Biochemist: The target is a CAP domain-containing protein from Corynebacterium hindlerae.

Target sequence: MRLARLFAPILATAIVAGGAAPAHAQVMGSSQLPPLPAIQLPTFQLSPLPAGSSVPGVTAAPITGNALLDPVLAELNARRVAAGLQPFTYDFGLGETAYNHAVYLNNIHTMDHSGLFMEVIARVPNLGMAVPMWIDSPPHHEVLMDGTLSRVGFGLVFDQSEGRWILVAQFT

Starting binder sequence: MRYERLIEELIYYHVRGDSEGWKRALREEYRRSGYRSYSEFRREIYRLFFPALPAYYEATGRPYNPDIY

Structure prediction before any mutation:
């Protein structure tokens, strides 16, 4: 009996996929939508400030060391701040151990905790799904919203056979 | 088995999406546990909890999300 019909397309995810348009076509977006004219700074006597001269739009090196993971960290930390918690500091050592575990999970094709750190894992077709799914799950919510944890590292592997990302997050 | 009653209670909160109940149950049992670290206690309970979900699903037919762990 083939019960492979468990791949019901996620109806709710259709909404998630629909929001991608703005990011793409607006090459000029950062330059085109300046802060409104109210900011036409113009009244704004530009004091000659010390050149804390981070020009907006300069692409900084990824905080996580991986540009795909920076949005995940940003969403996680936005939710922590909204809950009155300090954002996690990214930890590259945890990133390394999380990556090794993600490779292991990809090799054994199952879910299992490393046993080394507090840890949450997701298998998702879209990285933007991970934090919302974790927050909606009581065991994962409790970890992500634990004010005694302060550091996070991510490991990310793409499972070619399933077409899904394996994302491991480890905390201390 | 140790923590069997707690695991059943946690499954109840998990199925209902009740994060407050989850947190309360876990913290209350930690206070009685003799563990010196909440983090160590929580890791042990989570190690017992997640393997129990498939058996619960099979016994009740209720859905769980196998894509998070």
């Amino acid at each position: 009996m083939r019960l492979a019909r468990l791949f019901a397309p996620i109806l709710a995810t259709a909404i998630v996929a629909g929001g991608a348009a703005p990011a793409h076509a607006q090459v000029m977006g950062s330059s085109q939508l300046p802060p409104l004219p109210a900011i036409q700074l113009p009244t704004f006597q530009l004091s000659p400030l010390p050149a804390g001269s981070s020009v907006p739009g300069v692409t900084a090196a990824p905080i996580t060391g991986n540009a795909l993971l920076d949005p995940v960290l940003a969403e996680l930390n936005a939710r922590r701040v909204a809950a009155g918690l300090q954002p996690f500091t990214y930890d590259f050592g945890l990133g390394e151990t999380a990556y090794n575990h993600a490779v292991y999970l990809n090799n054994i094709h199952t879910m299992d905790h490393s046993g080394l750190f507090m840890e949450v894992i997701a298998r998702v077709p879209n990285l933007g799904m991970a934090v919302p799914m974790w927050i909606d799950s009581p065991p994962h919510h409790e970890v992500l919203m634990d004010g005694t944890l302060s550091r996070v590292g991510f490991g990310l592997v793409f499972d070619q056979s399933e077409g899904r990302w394996i994302l491991v997050a480890q905390f201390t | 088995m140790r923590y069997e009653r707690l695991i059943e209670e946690l499954i109840y909160y998990h199925v209902r999406g009740d994060s407050e109940g989850w947190k309360r149950a876990l913290r209350e049992e930690y206070r009685r546990s003799g563990y010196r670290s909440y983090s160590e206690f929580r890791r042990e309970i989570y190690r017992l909890f997640f393997p129990a979900l498939p058996a619960y699903y099979e016994a009740t037919g209720r859905p769980y999300n196998p894509d998070i762990y």

Structural biologist: Every structure and every effect on binding here comes from computation, not experiment.

Biochemist: Would a binder with L26N and F50L bind better or worse than the starting design?

Structural biologist: Worse, by prediction, and it finds no reliable placement. In the starting design, Phe50 in helix 3 rests against target Pro139 and His140, while Leu26 in helix 2 only grazes target Glu142. Losing the aromatic ring may matter, but the mutations cannot be separated.

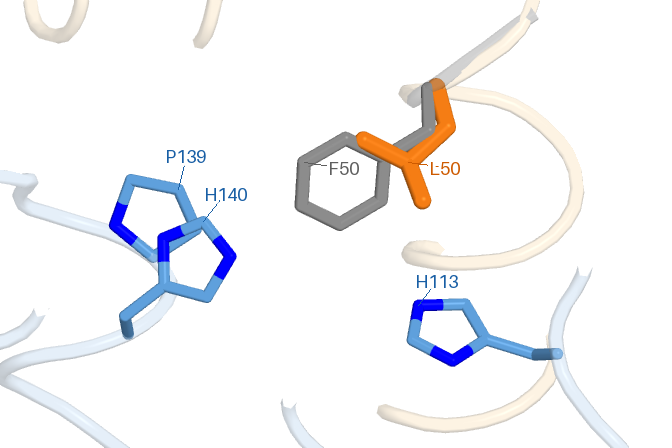
F50L, overlaid on the starting pose near target Pro139 and His140, with the old side chain gray, the new one orange and target residues blue. The close-ups each come from a single predicted structure, whose polar contacts are dashed; the text follows the consensus of the predictions, so the two can differ.

Biochemist: How does K23S alter recognition of the target?

Structural biologist: Predicted recognition improves, making this the reference. Lys23 in helix 2 merely lies against target Glu142, whereas serine hydrogen-bonds to it. Binder Arg27 gains a salt bridge to that glutamate, although binder Tyr46 loses its hydrogen bond there. The shorter side chain probably allows a better arrangement around the carboxylate.

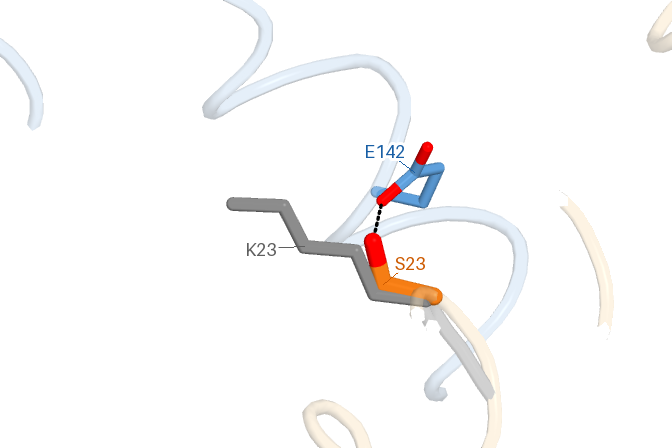
K23S beside target Glu142.

Biochemist: Is S39T with Y46F an improvement?

Structural biologist: No, a large predicted regression. Both sit in helix 3. Thr39 makes fuller contact with target Met118, and Phe46 keeps tyrosine's contacts with target Met118, Pro139 and Val143, but cannot hydrogen-bond to the Pro139 backbone. Keeping the ring without its hydroxyl may be costly, though threonine could also be responsible.

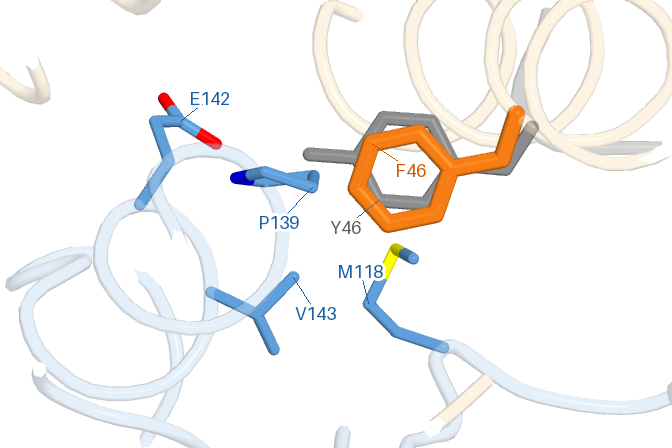
Y46F among target Met118, Pro139, Glu142 and Val143.

Biochemist: Can a variant with G17K and R62L out-bind the reference?

Structural biologist: It is predicted to, and both mutations carry forward. Gly17, in the loop after helix 1, only brushes target Pro138; lysine reaches target Asp136 and forms a salt bridge. Position 62 has no lasting target contact either way, so the new charge pair is the likelier explanation.

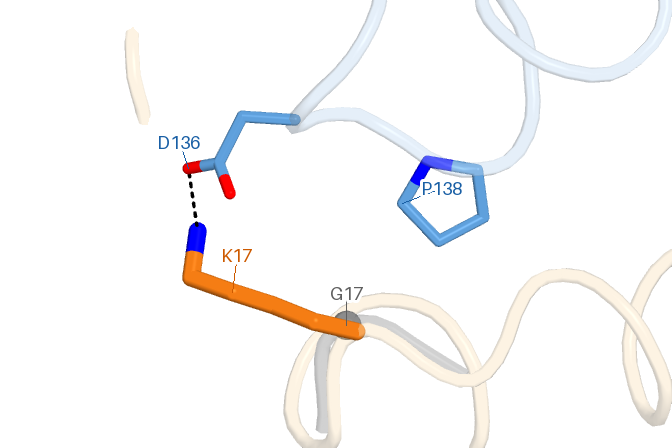
G17K near target Asp136 and Pro138.

Biochemist: Do R43I, N65D and Y69D together leave binding intact?

Structural biologist: No, they impair predicted binding, and the binder shifts. Ile43 in helix 3 keeps arginine's contacts with target Phe117 and Met118, and loop position 65 stays peripheral. At the binder's C-terminus, Asp69 retains backbone hydrogen bonds but loses tyrosine's packing against target Asp112 and Ile121. A short, charged side chain may fill this site poorly.

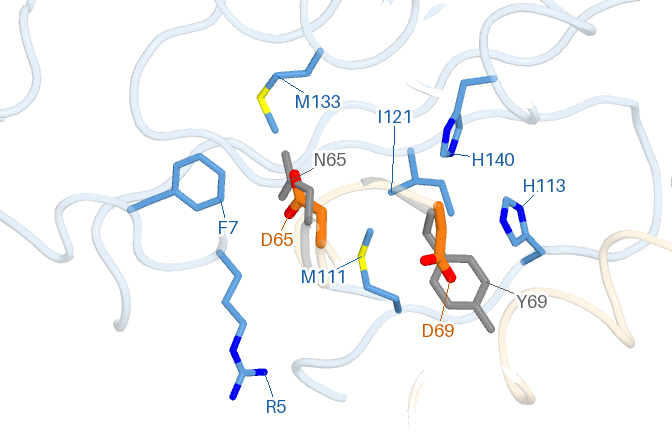
Y69D and N65D, with target Met111, His113, Ile121, Met133 and His140.

Biochemist: Would S19E with Y69I bind better or worse?

Structural biologist: Better, in the prediction, so this becomes the reference. The pose shifts, and Glu19 in helix 2 touches target Pro138 as well as His141. Ile69 keeps tyrosine's contacts with target Met111, Asp112, His113 and Ile121, plus the backbone hydrogen bonds to Ile121 and His140. A compact hydrophobic group may fit more comfortably, but neither mutation is isolated.

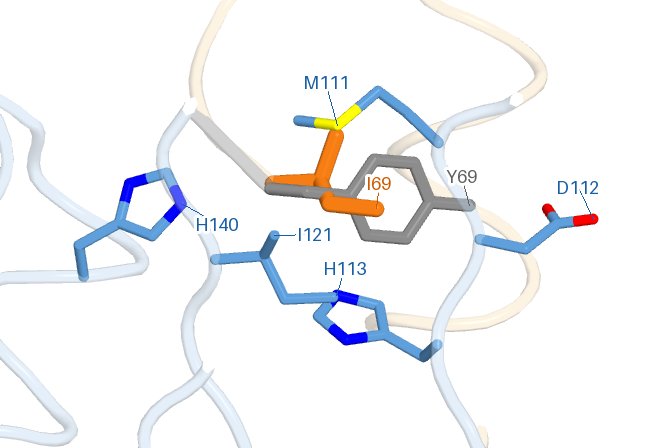
Y69I among target Met111, Asp112, His113, Ile121 and His140.

Biochemist: What do S23R and I69Y do to recognition?

Structural biologist: Predicted recognition worsens sharply. Ser23 only grazes target Glu142 in this reference, and arginine finds no stable partner despite its complementary charge. Tyr69 touches the same residues as isoleucine. The contacts explain little, although both mutations restore bulk where smaller residues have accompanied gains.

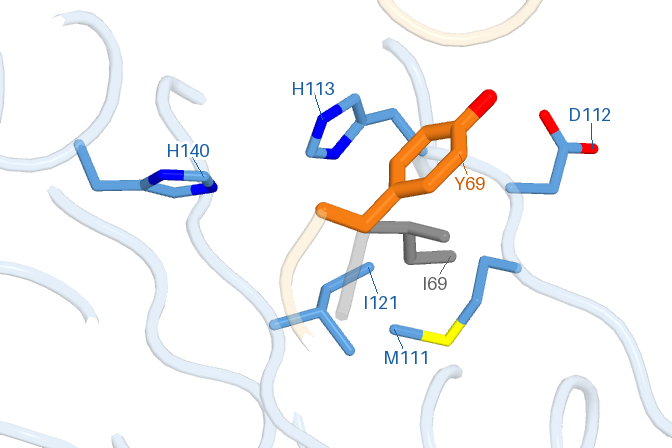
I69Y among target Met111, Asp112, His113, Ile121 and His140.

Biochemist: Does P63M with D67Q improve binding?

Structural biologist: No, it is predicted to be far worse, with no dependable pose. In the reference's tail, Asp67 forms a salt bridge with target Arg164 and a backbone hydrogen bond with target Arg123. Neutral glutamine cannot supply that charge. Pro63 has no persistent target contact, but replacing it might loosen the tail.

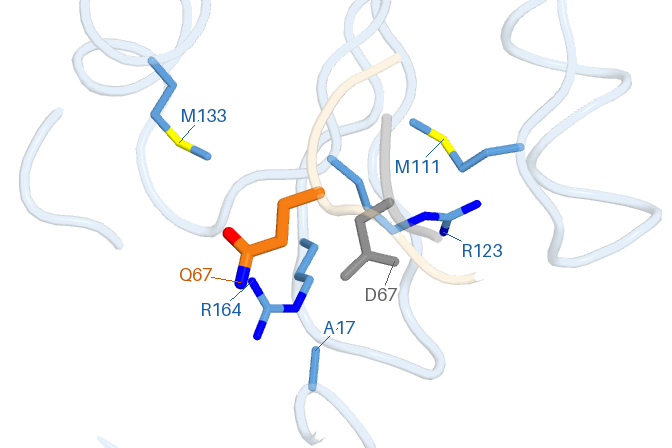
D67Q near target Arg123, Met133 and Arg164.

Biochemist: Can E19S, L53A and P66D together out-bind the reference?

Structural biologist: Yes, by prediction, and all three are kept. Ser19 touches target Pro138 and His141 just as glutamate does, position 53 in helix 3 stays off the interface, and tail position 66 only skims target Met111. Binder Arg43 and Tyr46 even lose contact with target Phe117 and Met118, respectively. The contacts don't explain this gain.

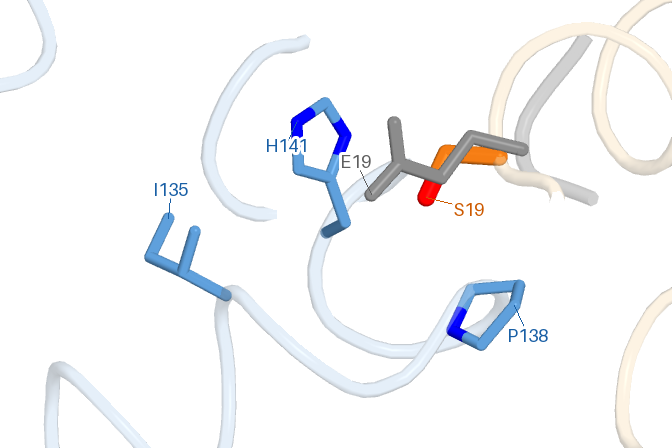
E19S near target Ile135, Pro138 and His141.

Biochemist: Does binding survive K17G, W22F and I69H?

Structural biologist: It is predicted to suffer badly. Gly17 gives up the salt bridge to target Asp136. Phe22 in helix 2 still meets target Pro138 and Pro139 but loses tryptophan's contact with Glu142, and binder Arg42 loses its bridge to that glutamate. His69 adds a hydrogen bond to the target Met111 backbone but sheds packing against Asp112, His113 and Ile121. Any of these losses could contribute.

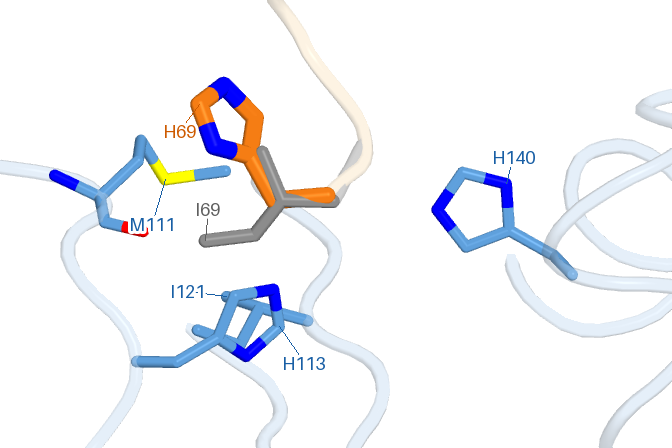
I69H among target Met111, His113, Ile121 and His140.

Biochemist: Would K17R with I69Q bind better or worse?

Structural biologist: The prediction is worse. Arg17 preserves the salt bridge to target Asp136 but not lysine's packing against it. Gln69 holds the backbone hydrogen bonds while losing contact with target Asp112 and His113. Both positions seem to contribute through fit as well as polar bonds.

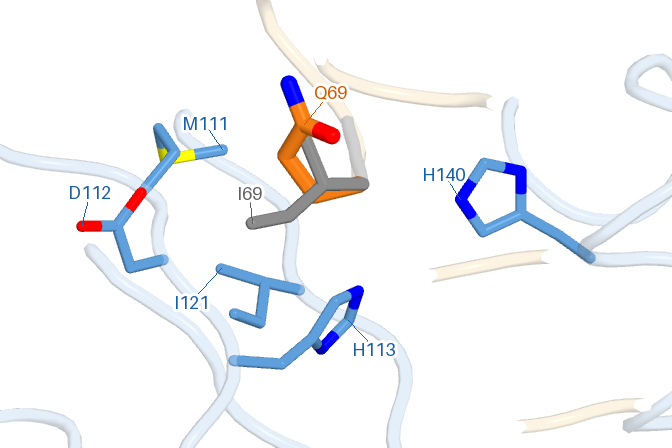
I69Q among target Met111, Asp112, His113, Ile121 and His140.

Biochemist: How do Y46L and P54K affect recognition?

Structural biologist: Predicted recognition improves, giving a new reference. Leu46 only brushes target Pro139, giving up tyrosine's backbone hydrogen bond there and its contact with Val143. Position 54 in helix 3 stays off the interface. The binder shifts: its Arg42 takes over bonding to the Pro139 backbone and its His14 gains target Pro138, while contacts with target Met118 and Asp146 disappear. The hydroxyl is thus dispensable here; leucine may permit a resettling that phenylalanine does not, though P54K could contribute.

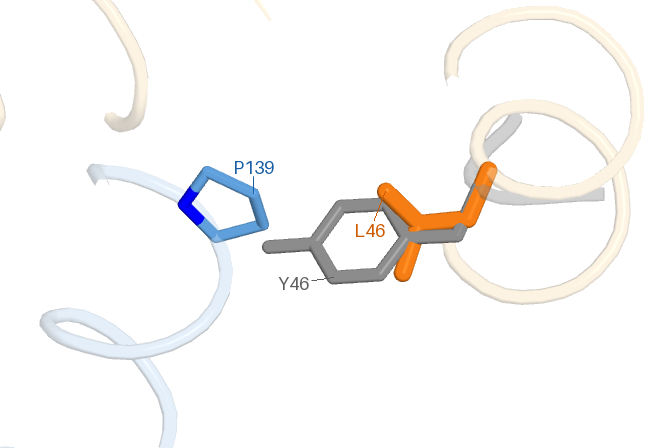
Y46L beside target Pro139.

Biochemist: Is Y56F with D67E an improvement?

Structural biologist: No, a large predicted setback. Phe56 in helix 3 loses tyrosine's contact with target Leu3. Glu67 keeps the backbone bond to target Arg123 but loses the salt bridge to Arg164, suggesting that length matters as well as charge. The pose moves, and binder Arg42 lets go of the target Pro139 backbone.

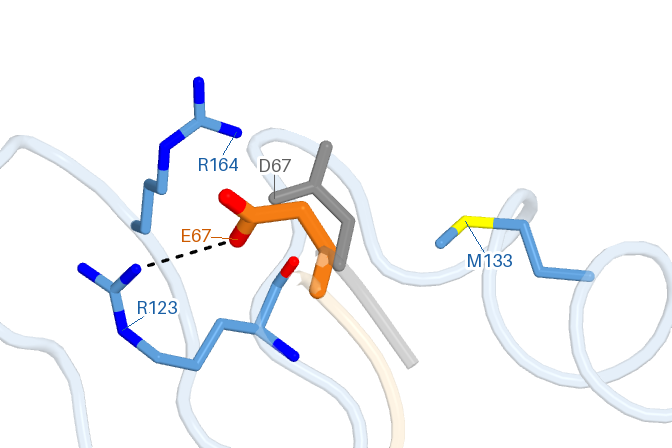
D67E near target Arg123, Met133 and Arg164.

Biochemist: Can S19L, L62F and I68L together out-bind the reference?

Structural biologist: No, the variant is predicted to fall far short. Leu19 keeps serine's neighbours, and position 62 remains off the interface. In the tail, Ile68 nestles against target Ala122, Met133, Trp134 and His140; leucine, branched differently, misses Trp134. The binder also shifts, losing Arg42's bond to the target Pro139 backbone. No single mutation can be blamed from this variant.

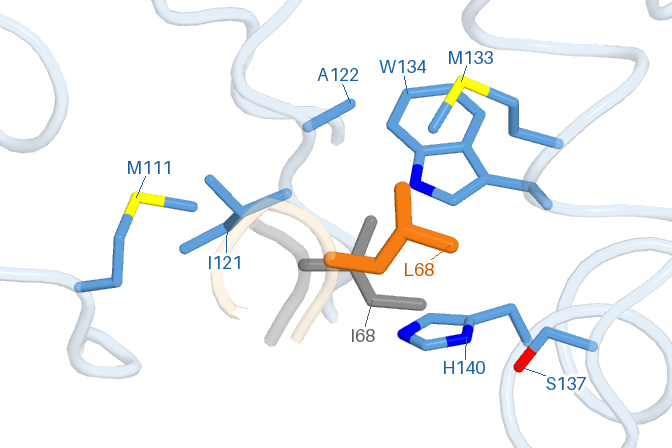
I68L among target Ala122, Met133, Trp134 and His140.

Biochemist: Do W22G and I69V leave binding intact?

Structural biologist: No, predicted binding is severely impaired, and the binder's placement becomes uncertain. Glycine removes the ring covering target Pro138 and Pro139 and may destabilise helix 2. Valine shortens the side chain lying against target Met111 and Ile121. The tryptophan loss is chemically more drastic, but their shares are unknown.

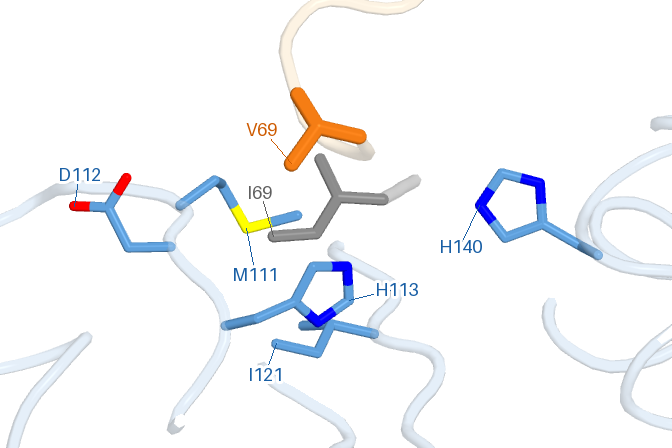
I69V, overlaid on the reference pose among target Met111, Asp112, His113, Ile121 and His140.

Biochemist: Would S19L alone bind better or worse?

Structural biologist: Far worse, by prediction. Leucine still touches target Pro138 and His141, but binder Lys17 loses its packing against target Asp136. Binder Arg42 trades its bond to the target Pro139 backbone for contacts with Met118 and Val143. Since serine and glutamate are both tolerated, this position probably prefers polarity. S19L might also account for much of the loss seen alongside L62F and I68L.

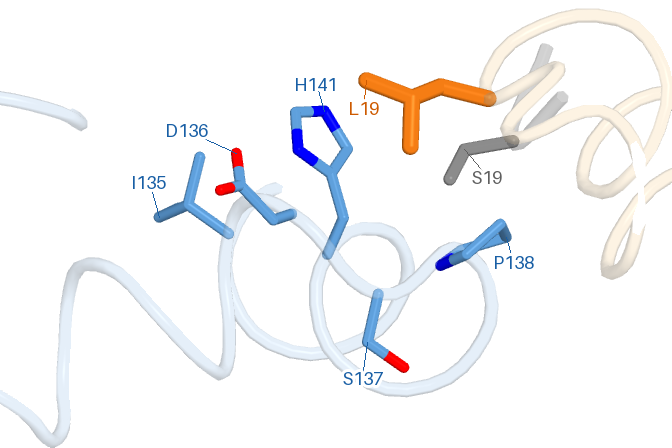
S19L near target Asp136, Pro138 and His141.

Biochemist: How do W22F and Y56V change recognition?

Structural biologist: It is predicted to worsen greatly. Phe22 retains target Pro138 and Pro139 and adds Glu142, while Val56 loses target Leu3 and only grazes target Ile10. The pose shifts, and binder Arg42 again leaves the Pro139 backbone. The larger aromatics may hold the binder in position, though neither is tested alone.

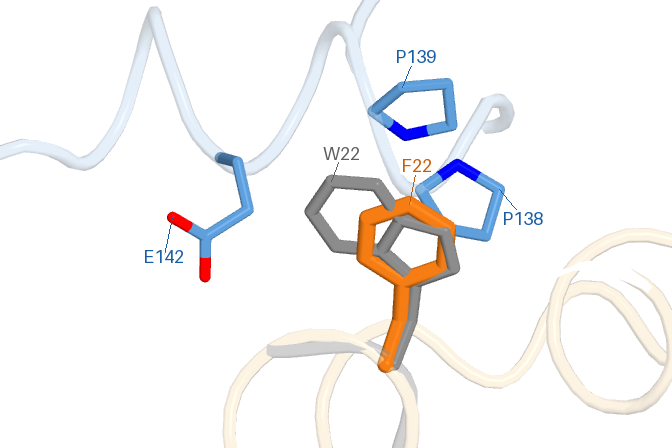
W22F beside target Pro138, Pro139 and Glu142.

Biochemist: Do I11E, S23Q and A59V improve binding?

Structural biologist: No, they bring a large predicted regression and no trustworthy pose. In the reference, Ser23 hydrogen-bonds to target Glu142, Ile11 in helix 1 skims target Leu3 and Leu6, and Ala59 in helix 3 skims target Phe7. Glutamine may be too long, or glutamate unwelcome beside the leucines, but without a pose that is conjecture.

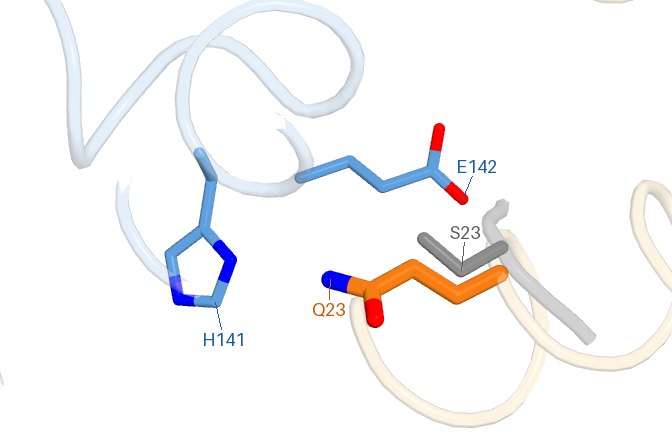
S23Q, overlaid on the reference pose near target His141 and Glu142.

Biochemist: Which design is best overall?

Structural biologist: The reference reached with Y46L and P54K, which also carries G17K, K23S, L53A, R62L, P66D and Y69I. It is predicted to bind far better than the start, with a confidently modelled interface.

Final binder sequence: MRYERLIEELIYYHVRKDSEGWSRALREEYRRSGYRSYSEFRREILRLFFPAAKAYYEATGLPYNDDII

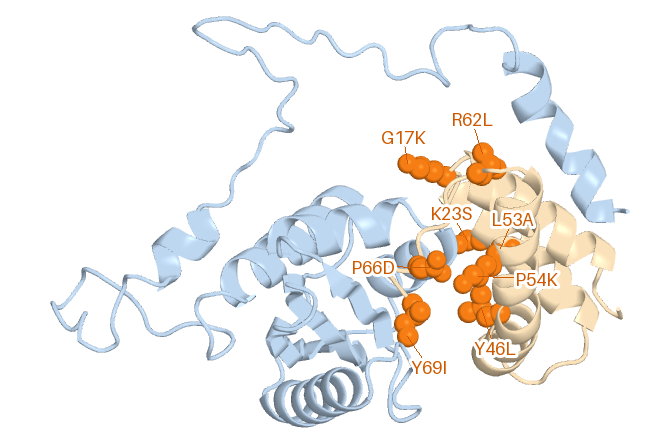
The final complex, with the target pale blue, the binder pale orange and side chains that differ from the start as orange spheres.

Biochemist: What does this target want from a binder?

Structural biologist: The predictions favor covering target Pro138, Pro139 and His140 with rings, supplied by binder His14, Trp22 and Phe50. Around them, binder Lys17 pairs with target Asp136, while binder Ser23, Arg27, Tyr38 and Arg42 engage target Glu142. With leucine at binder position 46, Arg42 also bonds to the Pro139 backbone. Binder Tyr56 and Thr60 meet target Leu3 and Phe7.

The binder's tail is favored to bond backbone to backbone with the target strand at Ile121 and Arg123. It does best with a short acid at 67 for target Arg164, and isoleucines at 68 and 69 against target Trp134 and Met111, respectively.

The predictions argue against leucine at binder position 19 and long side chains at 23. Less certainly, because those mutations come in combinations, they disfavor smaller residues at 22 and 50, polar ones at 69, and replacing Tyr56 or Asp67.